# A minibinder meets a bacterial ankyrin repeat protein

Our starting design was an 82-residue minibinder that rested mainly two helices against its target, an ankyrin repeat domain-containing protein from bacteria.

Here is the target: MSTTHERWYSLRDVICAKDLDHATSLLAQEPSLLHLTNSIGETVLHFLAVENVAEGVAWLHARGAELDVKNKFGTPALFEVASLGYTELFTWFLKHGANVHARDADEQDIVQHLLEQGNAAMAEWVRENGLQSGSPPAR

And the starting binder: MKNIFSKKFIKLRRSILYFYDENGGKMSPEEKKEYIKNSYSALFKVAGLDLSKYEIDYEELVSDKEKFLKAIYFFLKEEVKK

The two are predicted to dock like this:
């Protein structure tokens, strides 16, 4: 009998392997896996986002996984996607309603978060591409 | 210094976190210590920093999973701020 911790990593593995029939079975048996977190406080969707596995993120989101998740250190998944330079996935998050105005554990917005990391290039990109119109696109 | 924000460094740090979270419970204390030492060595090498200038309490990290995960997650960010 596997532990809940082990089942988190199993869901991660089957989605990364694109064995989506198996992933469907895991979620049917244990729907709470959508929201379960590992020891760093990440859901499987959060993990896939920081690994730039866009198809897995979309697959889980379509089944009810939340985009506005934070790890146990208070860092939003969206902020990590930006930090890693995953601009296509970042745009996808915003298109699907992710909150670009979230705050990290230091009450910093996404631009402040990126500047704190010395990532001025992505801070500028986010200003121009995530904050320019102020609202997520309706599409 | 800039290497701690590189894609290579960030991905290495993350792989260390996930591997240890997934597998660390099955390791002996000696295996944990070796993994932790190798993790710091690899991260410092990618970062271009001299590990010998830092004092790492490996025994404490072996005994406290949460402390190790936190130390790797925030790796060197405190030193950069100072």
């Amino acid at each position: 009998m596997s532990t809940t911790h082990e089942r988190w990593y199993s869901l991660r593995d089957v989605i990364c392997a694109k064995d989506l029939d198996h992933a469907t079975s895991l979620l049917a048996q244990e729907p709470s896996l959508l929201h379960l977190t590992n020891s760093i406080g990440e859901t499987v969707l959060h993990f896939l986002a920081v690994e730039n596995v866009a198809e897995g993120v979309a697959w889980l989101h379509a089944r009810g996984a939340e985009l506005d998740v934070k790890n146990k250190f208070g860092t939003p998944a969206l902020f990590e996607v930006a930090s890693l330079g995953y601009t296509e996935l970042f745009t996808w998050f915003l298109k699907h309603g992710a909150n670009v105005h979230a705050r990290d554990a230091d009450e910093q917005d996404i631009v402040q978060h990126l500047l704190e990391q010395g990532n001025a290039a992505m801070a500028e990109w986010v200003r121009e591409n995530g904050l320019q119109s102020g609202s997520p696109p309706a599409r | 210094m800039k290497n701690i924000f590189s894609k290579k460094f960030i991905k290495l740090r993350r792989s260390i976190l996930y591997f240890y979270d997934e597998n660390g419970g099955k390791m002996s204390p000696e295996e944990k210590k070796e993994y932790i030492k190798n993790s710091y060595s690899a991260l410092f090498k990618v970062a271009g920093l001299d590990l010998s200038k830092y004092e790492i309490d490996y025994e404490e990290l072996v005994s406290d999973k949460e402390k190790f995960l936190k130390a790797i997650y925030f790796f060197l960010k405190e030193e950069v701020k100072k």

Let's walk along the binder. On helix 1, I10 touched target L84, R14 and Y18 both reached target E42, and D21 and E22 lay against target Y9. Helix 4 faced the target's loops, with K70, Y73 and F74 gathered around target F73. Near the binder's ends, F5 met target Q117 and K81 paired with target E116.

Keep in mind that every structure and change in binding here was computed, not measured. Each variant was built on the best design so far, which I'll call the reference, and compared with it.

## 1. K65P

We begin on helix 4, where proline replaced K65, a hydrogen-bond partner of target S39. The substitution seemed to diminish predicted affinity, and it was dropped. Proline made no lasting contact. Losing the bond may have been enough, though proline can also disturb a helix.

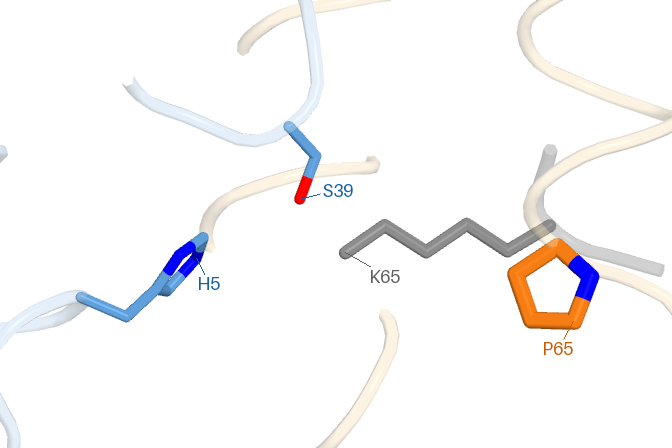
K65P beside target H5 and S39, with the old side chain gray, the new one orange and target residues blue. In every panel, a dashed line is a polar contact in that particular model; the text counts only contacts that most of the models share.

## 2. E22N

Binder E22, here changed to asparagine, had leaned on target Y9 and formed a salt bridge with target R12, close to the target's negative D13. The modelled interface was likely worse, so the reference stood. Asparagine kept only the Y9 contact, and neighboring binder D21 lost part of its hold. Apparently, relieving the repulsion did not repay those losses.

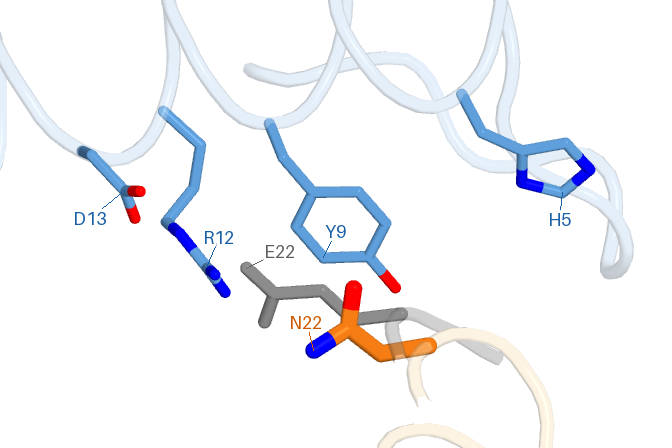
E22N with target H5, Y9, R12 and D13.

## 3. Y18K and E66K

Now two lysines arrived together. Binder Y18 had nestled against target I40, E42 and F47, hydrogen-bonding to E42, while binder E66 had paired with target K72. This variant was expected to bind far less avidly and was set aside. It could not be placed reliably on the target, so we have no contacts to explain the loss or divide the blame.

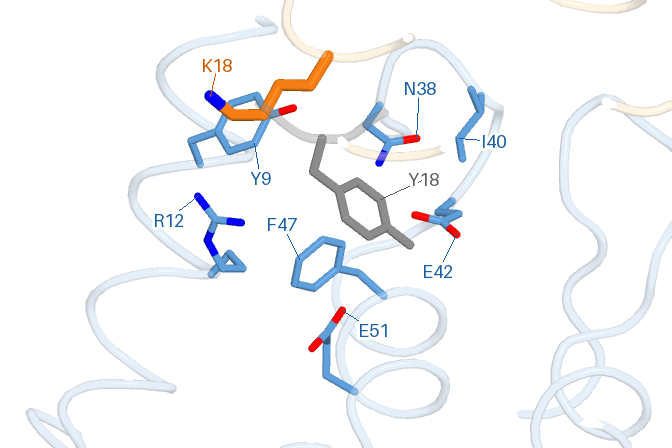
Y18K amid target residues including I40, E42, F47 and E51.

## 4. I10Y and K77R

Tyrosine replaced I10, which had touched target L84, and arginine replaced K77, a loop residue with no regular partner. The computed verdict was detrimental, and neither was kept. Y10 still met L84, and R77 formed salt bridges with target D106 and E116. The contacts alone don't account for the decline.

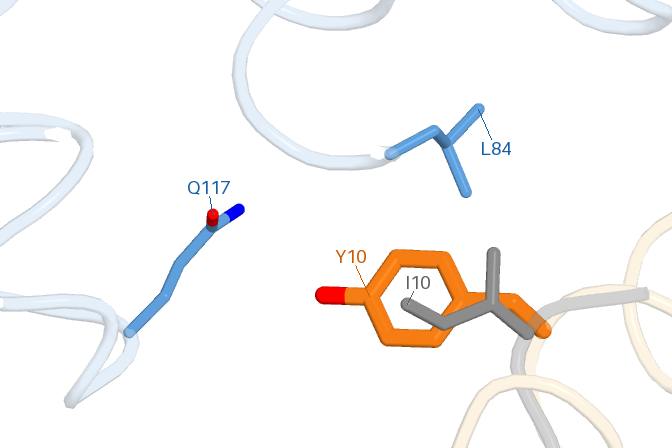
I10Y near target L84 and Q117.

## 5. Y18K

Here lysine alone replaced the tyrosine that had lain against target I40, E42 and F47. It seemed to cut predicted affinity sharply, so tyrosine stayed. K18 touched F47 and paired with target E51, but let go of I40 and E42. New contacts elsewhere did not compensate. A slender, charged chain was probably a poor substitute for a broad ring and its hydroxyl.

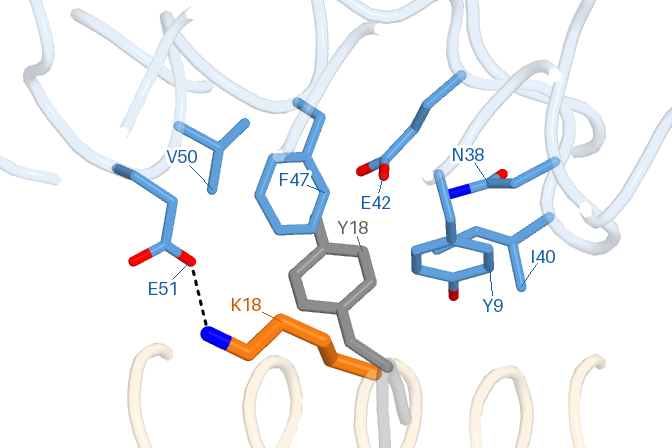
Y18K with target I40, E42, F47, V50 and E51.

## 6. F5Y

This substitution added a hydroxyl to F5, the binder loop residue resting on target Q117. The predicted interface was likely poorer than the reference's, and phenylalanine remained. Tyrosine touched the same glutamine, so the contacts offer no clear reason. Perhaps the hydroxyl shed water without finding a partner.

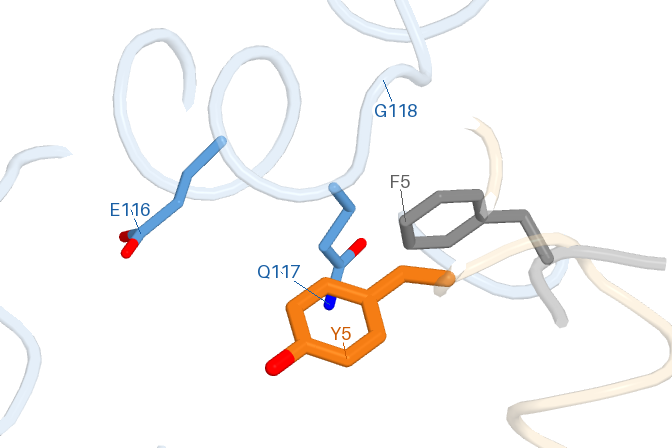
F5Y beside target E116, Q117 and G118.

## 7. K65M

Back on helix 4, methionine replaced K65, with its hydrogen bond to target S39. The binder was predicted to hold the target less avidly, and the variant was discarded. Methionine only grazed S39. Since methionine is comfortable in helices, this suggests that lysine's charged, hydrogen-donating tip mattered.

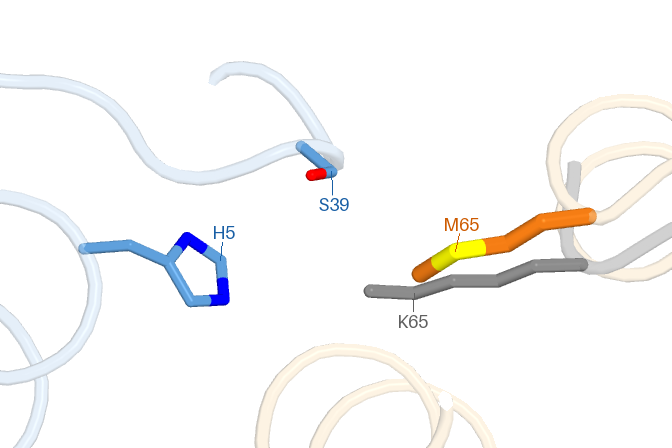
K65M near target H5 and S39.

## 8. Y18M

Next, methionine took the place of Y18 against target I40, E42 and F47. The prediction came back unfavorable, leaving the reference unchanged. M18 reached target W8, Y9, I40 and F47, but the E42 hydrogen bond disappeared, as did binder D21's bond to the backbone of target S39. The loss was milder than with lysine, plausibly because methionine preserved more nonpolar packing.

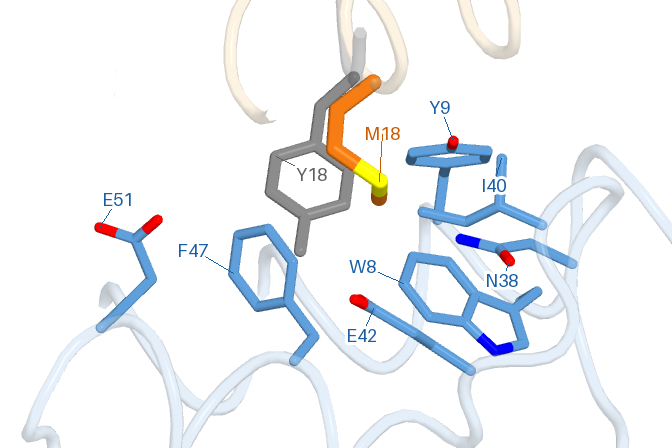
Y18M among target W8, Y9, I40, E42 and F47.

## 9. D21N and K65L

Binder D21, which had hydrogen-bonded to target H5, Y9 and S39, became asparagine, while K65, another partner of S39, became leucine. Together they appeared to weaken modelled affinity greatly, and both were dropped. No dependable bound arrangement emerged. Disturbing two partners of the same serine may have been costly, but D21N was never tested alone.

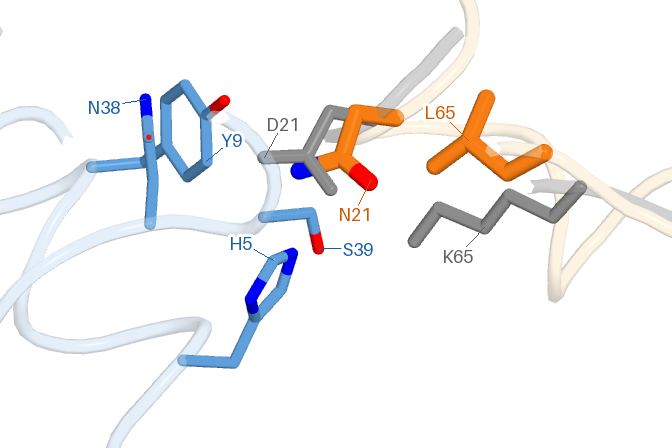
D21N and K65L laid onto the earlier design's pose, with target H5, Y9, N38 and S39.

## 10. I10W and Y73H

Tryptophan replaced I10 beside target L84. Histidine replaced binder Y73, which had pressed against target F73 and hydrogen-bonded to target N71 and T75. The computed interface was likely much worse, so neither went forward. Both packing contacts survived, but the hydrogen bonds did not. Histidine may have been too short, or tryptophan too bulky; this variant cannot separate the two.

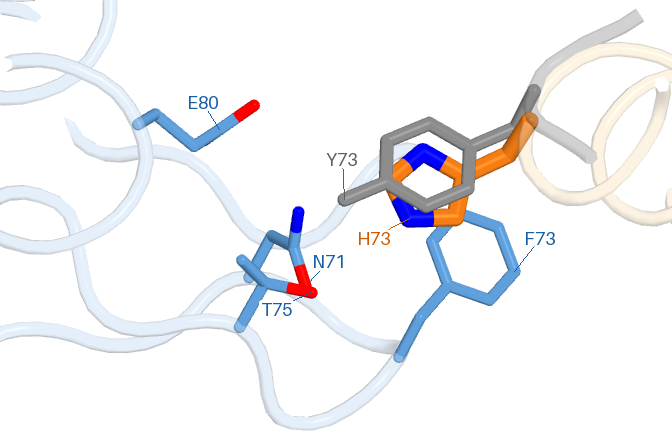
Binder Y73H with target N71, F73, T75 and E80.

## 11. E22R

This substitution reversed the charge of E22, which had touched target Y9 and paired with target R12 near D13. The variant was expected to bind less avidly, and glutamate stayed. Arginine kept Y9 and bridged to D13, but now faced the positive R12. Of those two pairings, the original was apparently worth more.

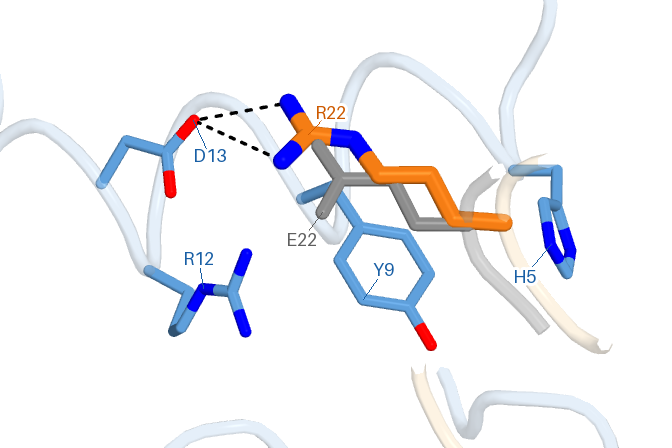
E22R beside target H5, Y9, R12 and D13.

## 12. K65E

Another charge reversal put glutamate at K65, the hydrogen-bond partner of target S39. It was judged harmful to predicted binding and was not retained. E65 found no consistent partner, although binder K77 gained salt bridges to target D106 and E116. As with proline and methionine, the missing bond to S39 is the simplest explanation.

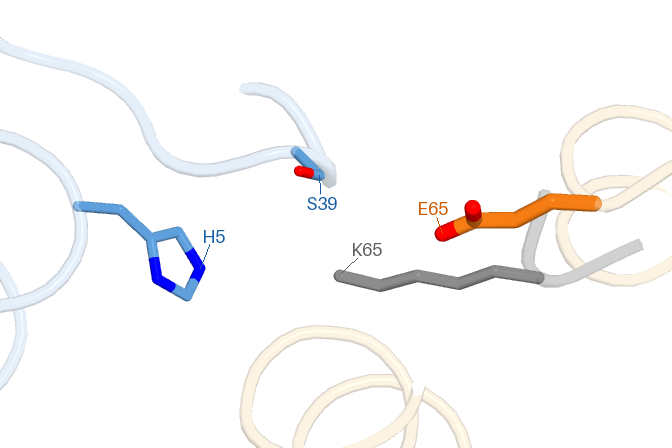
K65E with target H5 and S39.

## 13. Y18R and E66I

Arginine replaced Y18 against target I40, E42 and F47, and isoleucine replaced E66, the partner of target K72. The pair seemed to lower predicted affinity steeply, so the reference held. R18 bridged to target E42 and E51 and touched F47 and V50, but left I40. Binder I66 traded its salt bridge for contact with target S39. Either could have hurt, though the result fits a preference for tyrosine at 18.

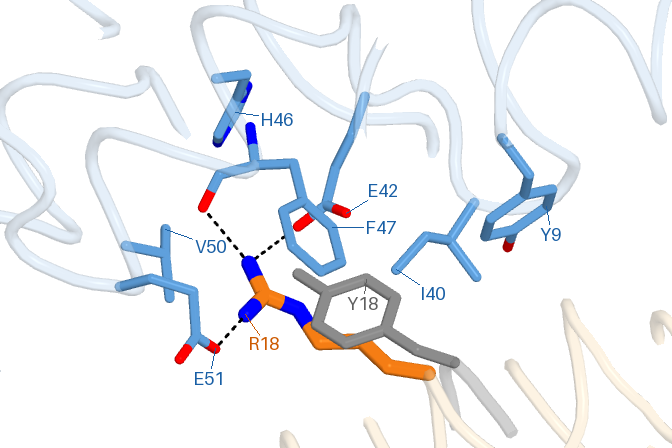
Y18R among target I40, E42, F47, V50 and E51.

## 14. I10L and L69F

Leucine replaced I10 next to target L84, and phenylalanine replaced L69, which had only brushed target S39 from helix 4. The modelled interface was likely better, and this variant became the reference. L10 touched target S83 as well as L84, and F69 settled against target S39 and I40, while binder K70 slipped off target F73. Fuller packing probably helped, though we cannot credit either substitution alone.

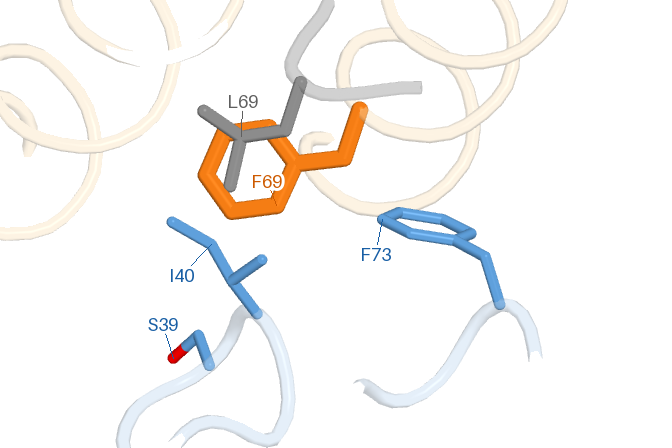
L69F with target S39, I40 and F73.

## 15. N3E and K33E

Two glutamates came next. In the new reference, loop residue N3 had touched target G118, while K33 on helix 2 had no stable target contact. The variant was expected to bind about as avidly as the reference and was not adopted. Neither glutamate engaged the target, which suggests that the G118 contact contributed little.

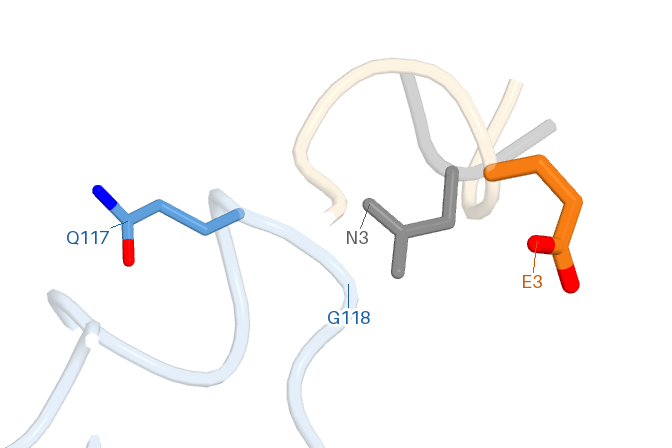
N3E near target Q117 and G118.

## 16. E22D

Aspartate shortened E22 by one carbon, where it had met target Y9 and R12 near D13. The computed effect was detrimental, and E22 remained. D22 kept both the packing and the salt bridge, and was no longer close to D13, so the contacts leave this unexplained. Glutamate's reach may simply have allowed better geometry.

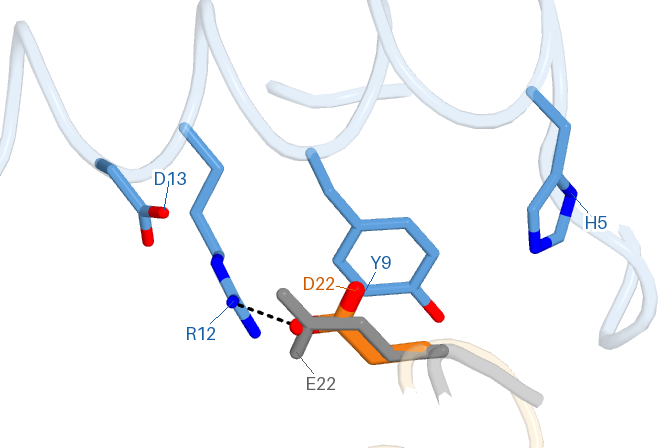
E22D with target H5, Y9, R12 and D13.

## 17. R14F

Phenylalanine replaced R14 on helix 1, which in the reference had touched target V50 and formed salt bridges with target E42 and E80. The substitution seemed to enhance predicted affinity, and it was kept. The ring lay against V50 and E80. Meanwhile, binder Y18 gained contact with V50, and binder Y73 gained a hydrogen bond to E80. Plausibly the ring packed well at less cost than burying a charge, and freed E80 for the tyrosine.

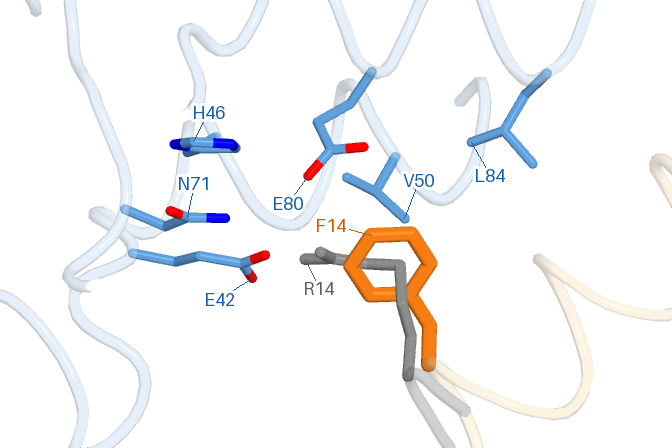
R14F among target E42, V50, E80 and L84.

## What this target wants from a binder

That last variant was the best overall. It carried I10L, R14F and L69F, had a confidently modelled interface, and was predicted to bind far better than the starting design.

Here is its sequence: MKNIFSKKFLKLRFSILYFYDENGGKMSPEEKKEYIKNSYSALFKVAGLDLSKYEIDYEELVSDKEKFFKAIYFFLKEEVKK

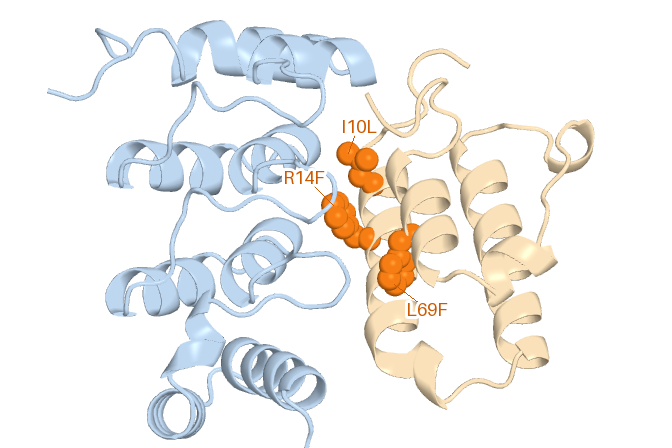
The final complex, with the target pale blue, the binder pale orange and side chains that differ from the start as orange spheres.

So what should you take away? The predictions favored nonpolar packing around two hydrogen-bonding binder tyrosines. Y18 was the clearest requirement, covering target I40, F47 and V50 while bonding to E42. Y73 lay on target F73 and bonded to N71, T75 and E80, though it was never changed alone. Around them, the predictions favored phenylalanine at 14 against target V50 and, as a pair, leucine at 10 by target S83 and L84 with phenylalanine at 69 by target S39 and I40.

Elsewhere on the binder, they preferred glutamate at 22 facing target R12, phenylalanine over tyrosine at 5, and lysine at 65, although its bond to target S39 was not among the final contacts. D21 and E66 kept polar partners and look worth preserving, but both were altered only in double substitutions.

As for what to avoid, predicted binding fell heavily whenever position 18 became positive, and it fell in both double substitutions that put a large aromatic at 10. And be wary of chasing salt bridges. Those from binder position 77 appeared repeatedly in variants predicted to be weaker, while trading the bridges at 14 for a ring improved modelled binding.